Interviewer: The target is a tetratricopeptide repeat-containing protein from Roseateles, possibly just one domain of it.

Target sequence: MPKFHSLLHSCCIVLAALTSTALHAAALEDAQALWASGKRDQAIQAAENALKTTPDDPRLRFTLGTMLMEQRQLERARVIFTSLIEDYPDLADPYNNLAVIHAARGEYEAARQSLTRALELQPDHAQAQENLGDVLMRLAQQAYERALKQPLGDDSALRLKLQRVSDLNNGKRPAS

Starting antibody Fv, with VH and VL each numbered sequentially: VH: EVQLVESGGGLVQPGGSLRLSCAASGFTEDWPSTHWVRQAPGKGLEWVASIFPWFDSIYYADSVKGRFTISADTSKNTAYLQMNSLRAEDTAVYYCARSYGPRGLDYWGQGTLVTVSS VL: DIQMTQSPSSLSASVGDRVTITCRASQSIGNYLAWYQQKPGKAPKLLIYSASRLASGVPSRFSGSRSGTDFTLTISSLQPEDFATYYCQQYFSKSWTFGQGTKVEIK

Backbone model:
């Protein structure tokens, strides 16, 4: 007989442990597969259900946070990444994603600070470096806009700088 | 239940190399990180290196950068510490430890002794 | 690196005593501090994390607190199994550091 009791519990002892344990161990992968297949609400629900069993798993928490960001549930995602930072202050990725949320809200100085922390932890974090570049360009645009509110003599060069940086920024967003 | 077992310690000459292993057993696939902490005889605890394989995060103490390499083989539930260019001050008991959830280093092995001596 | 200065380096106490151990960080680390107990020949055991949160299975006579960069481990009524060395550890930076330890000995 296989791992199951032959007559009365054909999968009972090992099937309960097999199916529960094997499916439990694959919960992150199941949520990611649902997401990849376009079943986004089901993927989020699967990740949330898995967290009831393993509430401390940083991989599952991070994955849920990214799914929520993609669904534009930014406050829920922010809470998750903030809690990850509280538990794992030495992981760079949650700071990068928190910066993306800040940037989506127009909070570019907060985004810059989060990206600075990510790069202190992981200087070769390519996504964080690109996101920092994008955020700095947004901060430069804001500084030029503020400079134009106090009219000086000829401001034509400043207006050109603002136009160029504004054109660049309209085609880019920080990535997660 | 989770159990961590270190191995690979021993006596080695200065300038030599050793590879330590940290084998995990009795746990599921939710092992997010491995950390090495050492303790010289009669001295306190010193952090050595950390790896978060899923996040591709690796950190080293300044005292071991460029000489030690931490790695993991998730298919074997094992982490490694490759120690090269060993010095007398590397003599210590080496513990592997795991950060489980948000709770600091909540699982530790029994340690393996490394002695660097002529 | 963030230095963790632990005091005292040793103390003698009797069963039933209240014991207080202090750890000071050289810069702000928020609540990212843990306390460990280590008995001779054994691996360390986690007592407190996040400055004040009790680890699973740790008796309630242990508590942790924070005031700025000063952290305190308190044992409210010392028991025979509490004679050990205690370490604080910050995990805010990518380079973790431990205090030098406090040995609690029987008087």
């Amino acid at each position: 007989m296989p791992k199951f009791h032959s007559l009365l519990h054909s999968c009972c002892i090992v099937l309960a442990a097999l199916t529960s344990t094997a499916l439990h161990a694959a919960a992150l992968e199941d949520a990611q597969a649902l997401w990849a297949s376009g079943k986004r609400d089901q993927a989020i629900q699967a990740a949330e259900n898995a967290l009831k069993t393993t509430p401390d798993d940083p991989r599952l928490r991070f994955t849920l946070g990214t799914m929520l960001m993609e669904q534009r549930q930014l406050e829920r995602a922010r809470v998750i990444f903030t809690s990850l930072i509280e538990d794992y202050p030495d992981l760079a990725d949650p700071y990068n994603n928190l910066a993306v949320i800040h940037a989506a809200r127009g909070e570019y100085e907060a985004a810059r600070q989060s990206l600075t922390r990510a790069l202190e932890l992981q200087p070769d974090h390519a996504q964080a470096q690109e996101n920092l570049g994008d955020v700095l360009m947004r901060l430069a645009q804001q500084a030029y806009e503020r400079a134009l509110k106090q009219p000086l003599g000829d401001d034509s060069a400043l207006r050109l700088k603002l136009q160029r940086v504004s054109d660049l920024n309209n085609g880019k967003r920080p990535a997660s | 239940e989770v159990q961590l077992v270190e191995s690979g310690g021993g006596l080695v000459q200065p300038g030599g190399s050793l590879r330590l292993s940290c084998a995990a057993s009795g746990f599921t696939e939710d092992w997010p990180s491995t950390h090495w902490v050492r303790q010289a005889p009669g001295k306190g605890l010193e952090w050595v290196a950390s790896i978060f394989p899923w996040f591709d995060s690796i950190y080293y103490a300044d005292s071991v950068k460029g000489r030690f390499t931490i790695s993991a083989d998730t298919s074997k539930n094992t982490a490694y510490l490759q120690m090269n260019s060993l010095r007398a001050e590397d003599t210590a008991v080496y513990y592997c430890a795991r950060s489980y959830g948000p709770r600091g280093l909540d699982y530790w092995g029994q340690g393996t002794l490394v002695t660097v001596s002529s | 690196d963030i230095q963790m200065t632990q005091s005292p380096s040793s103390l003698s106490a009797s069963v039933g005593d209240r014991v207080t151990i202090t750890c000071r960080a050289s810069q702000s680390i928020g609540n990212y501090l843990a306390w460990y107990q280590q008995k001779p020949g054994k691996a360390p055991k986690l007592l407190i994390y996040s400055a004040s949160r009790l680890a699973s299975g740790v008796p309630s006579r242990f508590s942790g607190s924070r005031s700025g960069t000063d952290f305190t481990l308190t044992i409210s009524s010392l028991q025979p199994e509490d004679f050990a060395t205690y370490y604080c550890q910050q995990y805010f930076s990518k380079s973790w550091t431990f205090g030098q330890g406090t040995k609690v000995e029987i008087k």

Designer: Every structure and binding effect here comes from computation rather than measurement.

Interviewer: How does predicted affinity change with VH Asp106 to Leu?

Designer: It falls. This CDR-H3 aspartate has no stable contact with the target, yet with leucine the complex cannot be modelled reliably. Contacts don't explain that, though the aspartate may support the loop's shape.

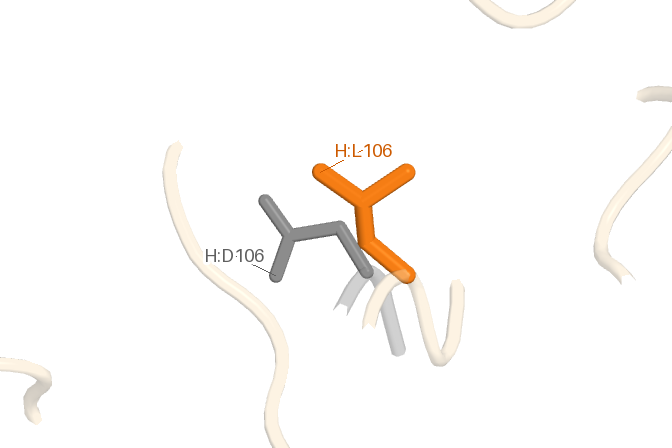
VH Asp106 to Leu, with the old side chain gray and the new one orange; target residues, blue in close-ups, are too distant to appear. The close-ups each come from a single predicted structure, whose polar contacts are dashed; the text goes by what most predictions agree on, which may be fewer bonds.

Interviewer: Would VL Lys94 to Ile make the binder better?

Designer: Probably not; it looks far worse. The lysine, in CDR-L3, rests against target Leu121. Isoleucine might seem a natural partner for leucine, but no dependable pose emerges. Lysine's longer, more flexible chain may be what fits.

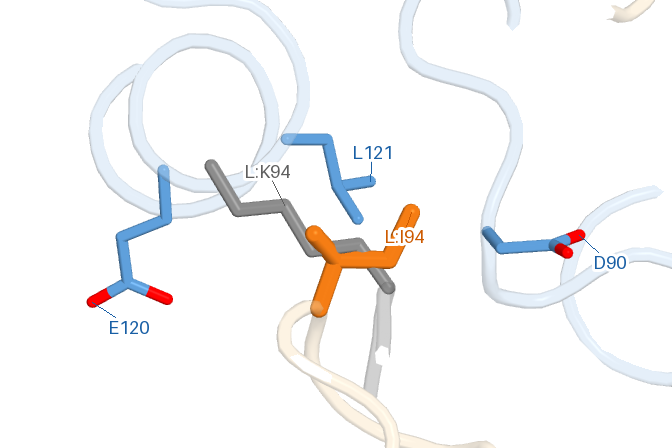
VL Lys94 to Ile, near target Asp90, Glu120 and Leu121.

Interviewer: Is VH Trp54 to Phe likely to hurt the interaction?

Designer: No, it should help. In CDR-H2, tryptophan lies against target Arg59 and Phe62. Phenylalanine keeps Arg59 and trades Phe62 for Leu28, while VH Glu29 gains contact with target His24. The smaller ring may settle more easily against this helix. This candidate becomes the incumbent.

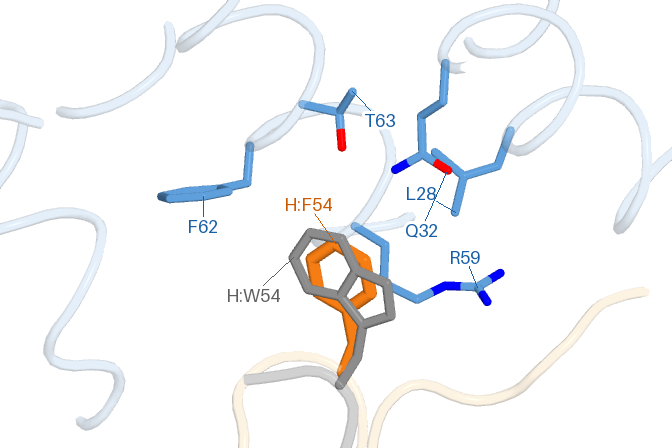
VH Trp54 to Phe, with target Leu28, Arg59 and Phe62.

Interviewer: What does VH Trp31 to Glu do to predicted affinity?

Designer: It drops. Neither residue holds a lasting target contact from this CDR-H1 position, but VH Glu29 loses target His24. The effect may be indirect, through the loop's shape or added negative charge.

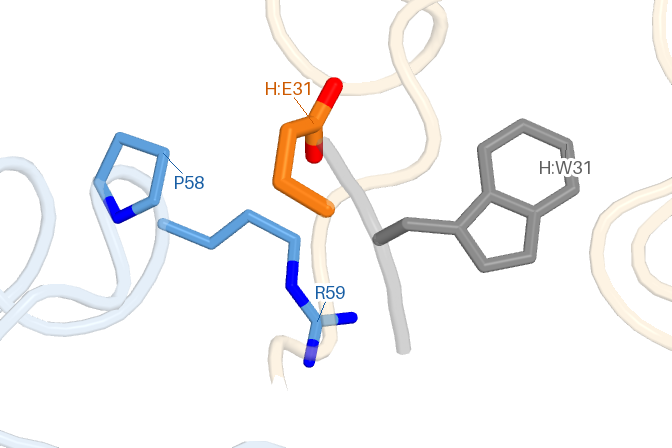
VH Trp31 to Glu, near target Pro58 and Arg59.

Interviewer: Would VH Pro53 to Ala improve on the incumbent?

Designer: Probably not; it looks about the same. Neither side chain engages the target from this spot in CDR-H2. VH Ser57 gains a hydrogen bond to target Gln122, without evident benefit, so the proline stays.

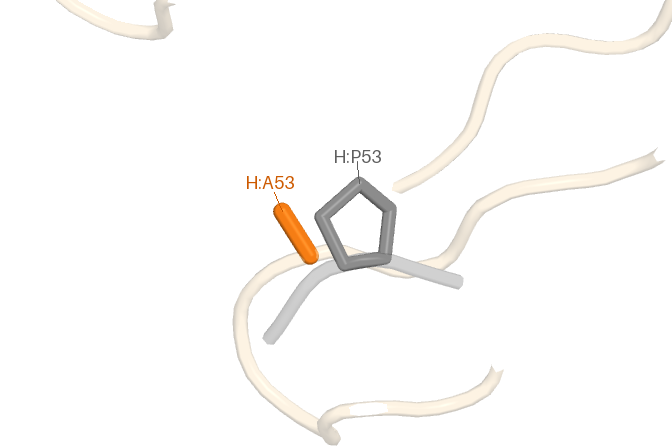
VH Pro53 to Ala, with no target residue close enough to show.

Interviewer: Is VH Pro102 to Lys likely to weaken binding?

Designer: No, it should help a great deal. The CDR-H3 proline touches target Asp56, Asp87 and Tyr88. Lysine touches only Asp56, but neighboring VH Arg103 picks up the other two, while VH Glu29 loses target His24. Positive charge plausibly suits this acidic patch, though the lysine forms no salt bridge, and removing proline may free the loop to settle. This is the new incumbent.

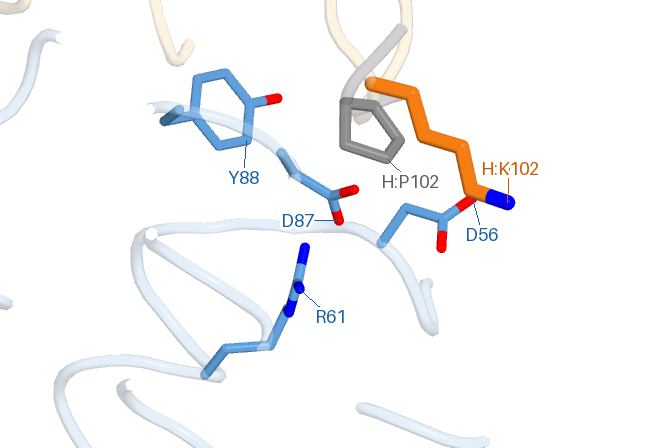
VH Pro102 to Lys, among target Asp56, Arg61, Asp87 and Tyr88.

Interviewer: On that background, how does predicted affinity respond to VL Lys94 to Ile?

Designer: It falls sharply again. This time there is a pose to inspect: isoleucine only grazes target Leu121, where lysine sits against it, and VH Arg103 loses target Tyr88. That fits a need for reach. Lysine's charge could also suit nearby target Glu120, although no salt bridge appears.

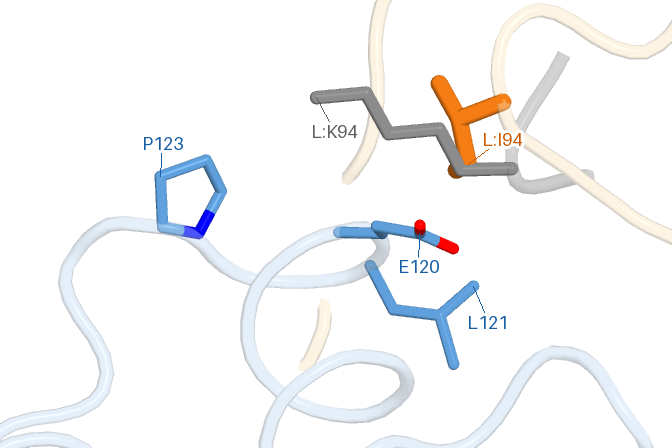
VL Lys94 to Ile, beside target Glu120, Leu121 and Pro123.

Interviewer: Would VH Asp56 to Tyr together with VH Gly101 to Asp make a better binder?

Designer: Probably not; the pair looks far worse. Both original residues make backbone hydrogen bonds, Asp56 in CDR-H2 to target Gln122 and Gly101 in CDR-H3 to target Tyr88. The candidate has no credible pose. An aspartate at 101 might be repelled by the acidic patch, but neither swap can be blamed alone.

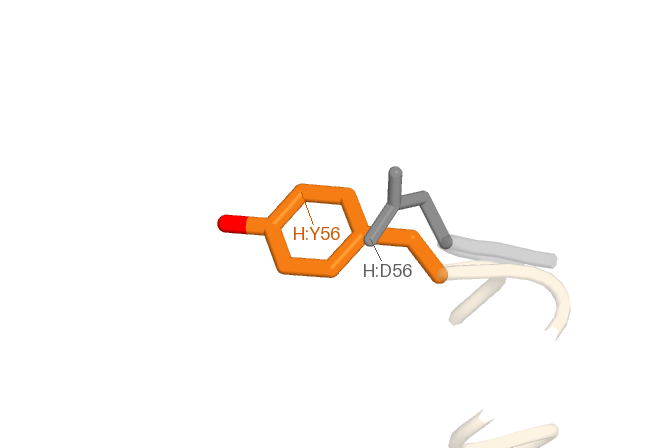
VH Asp56 to Tyr, laid onto the earlier design's pose, with no target residue near enough to draw.

Interviewer: Is VH Thr28 to Pro likely to harm the interaction?

Designer: No, it probably stays about the same. Neither residue keeps a target contact here in CDR-H1, and the loop seems to tolerate proline's rigidity. The incumbent stands.

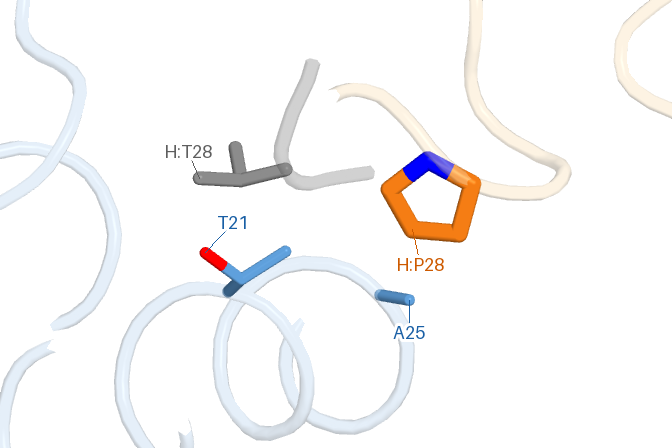
VH Thr28 to Pro, with the old binder laid onto the new pose, near target Thr21 and Ala25.

Interviewer: Describe the change in predicted affinity from VH Glu29 to Asp combined with VH Tyr59 to Pro.

Designer: It rises. In CDR-H1, Glu29 lies against target Ala25, whereas the shorter aspartate just brushes His24 and Thr54. In CDR-H2, Tyr59 hydrogen-bonds to the backbone of target Asp90, while proline makes no steady contact. VL Trp96 also loses its hydrogen bond to Asp90.

The gains lie elsewhere. VH Phe52 meets target Pro58, VH Lys102 meets target Asp87, and VH Arg103 exchanges its packing on Asp87 for a backbone-to-backbone hydrogen bond. The binder may be seating better overall, though this candidate cannot separate the two swaps. Both enter the incumbent.

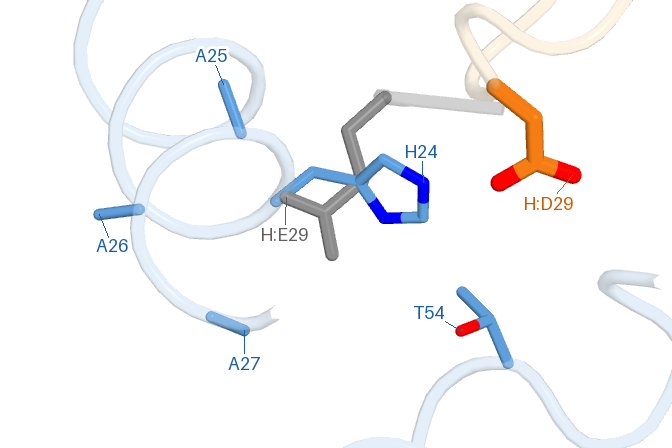
VH Glu29 to Asp, near target His24, Ala25 and Thr54.

Interviewer: Would reverting just one, VH Pro59 to Tyr, make it better?

Designer: Probably not; it looks worse. Tyrosine regains its hydrogen bond to target Asp90, as does VL Trp96, and VH Phe54 touches target Leu28. But Trp96 stops packing against Asp90, VH Phe52 loses target Pro58, and VH Arg103 loses its backbone bond to target Asp87. So proline earns its place in this background, perhaps by letting other residues sit better.

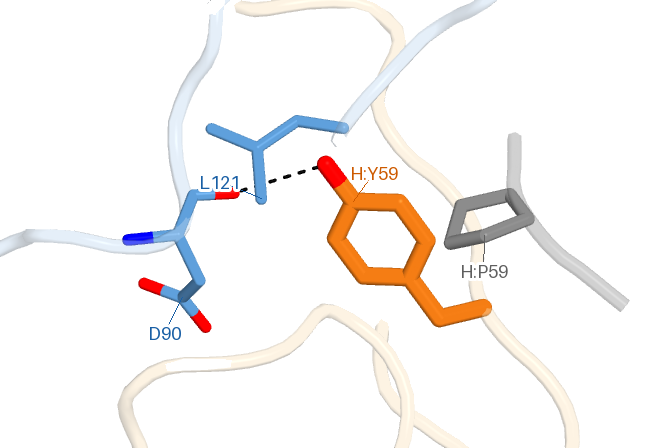
VH Pro59 to Tyr, near target Asp90 and Leu121.

Interviewer: Is VH Phe55 to Thr likely to hurt?

Designer: Yes, probably severely. This CDR-H2 ring nestles among target Pro58, Phe62, Leu91 and Asp93, a largely hydrophobic patch. With threonine, no reliable pose is found. A small, polar side chain presumably cannot cover that surface.

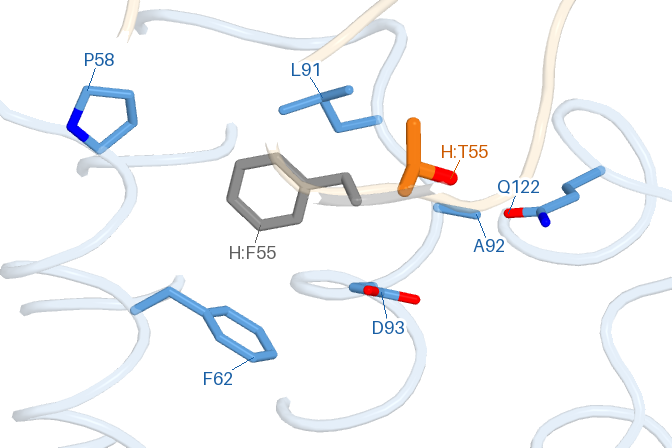
VH Phe55 to Thr, laid onto the earlier design's pose, among target Pro58, Phe62, Leu91 and Asp93.

Interviewer: What happens to predicted affinity with VH Gly101 to Tyr?

Designer: It falls steeply. Tyrosine keeps glycine's backbone bond to target Tyr88 and adds contact with Asp56, Asp57 and Pro58, but the pose shifts. New contacts appear, including a salt bridge from VH Lys102 to target Asp87. Meanwhile VH Arg103 loses its hold on target Asp87, Tyr88 and Asp90. There seems to be no room for the ring without displacing the binder.

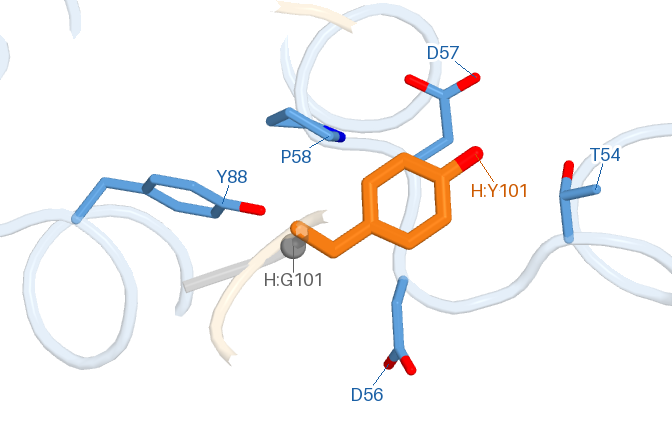
VH Gly101 to Tyr, with target Asp56, Asp57, Pro58 and Tyr88.

Interviewer: Would VH Arg103 to Lys be an improvement?

Designer: Probably not; it looks far worse. This CDR-H3 arginine bonds backbone to backbone with target Asp87, lies against Tyr88 and forms a salt bridge with Asp90. Lysine keeps the charge but none of those contacts. VH Asp56 also loses its bond to target Gln122, and new hydrogen bonds from VH Thr28 to target His24 and VL Trp96 to target Asp90 don't compensate. Arginine's flat guanidinium group, able to pack and hydrogen-bond at once, is probably what matters.

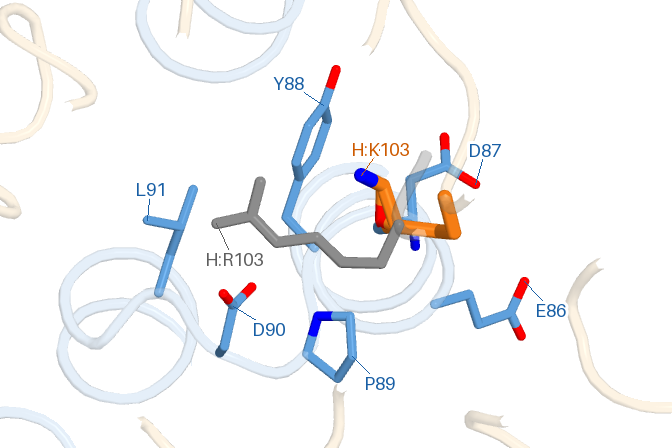
VH Arg103 to Lys, beside target Asp87, Tyr88 and Asp90.

Interviewer: Which design comes out best overall?

Designer: The one carrying four VH swaps: Glu29 to Asp, Trp54 to Phe, Tyr59 to Pro and Pro102 to Lys. Its predicted binding is far better than the starting design's, and its interface is modelled with confidence.

Final sequence: VH: EVQLVESGGGLVQPGGSLRLSCAASGFTDDWPSTHWVRQAPGKGLEWVASIFPFFDSIPYADSVKGRFTISADTSKNTAYLQMNSLRAEDTAVYYCARSYGKRGLDYWGQGTLVTVSS VL: DIQMTQSPSSLSASVGDRVTITCRASQSIGNYLAWYQQKPGKAPKLLIYSASRLASGVPSRFSGSRSGTDFTLTISSLQPEDFATYYCQQYFSKSWTFGQGTKVEIK

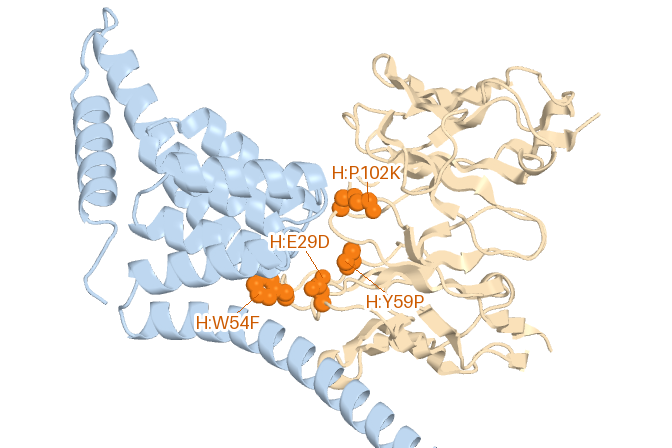
The whole final complex, with the target pale blue, the binder pale orange and side chains that differ from the start as orange spheres.

Interviewer: What does this target want from a binder?

Designer: The predictions favor aromatic rings over the target's Pro58 to Phe62 helix and the adjoining loop. VH Phe55 is central, with Phe52 against target Pro58, Tyr88 and Leu91. At VH 54, phenylalanine is preferred to tryptophan, and in the final model it meets target Arg59 and Phe62.

Along target Asp87 to Asp90, they favor a small, then positive, CDR-H3 sequence: glycine at 101, lysine at 102 and specifically arginine at 103. VH Asp56 adds a backbone bond to target Gln122. From VL, Lys94 reaches target Leu121, while the untested Tyr32, Tyr91, Phe92 and Trp96 cover target Glu86, Pro89, Asp90 and Arg117.

The models argue against bulk at VH 101, a small polar residue at VH 55 and isoleucine at VL 94. They also favor keeping VH Trp31, Pro59 and Asp106, although none steadily touches the target. An added contact is no sure gain, particularly when it costs Arg103 its grip.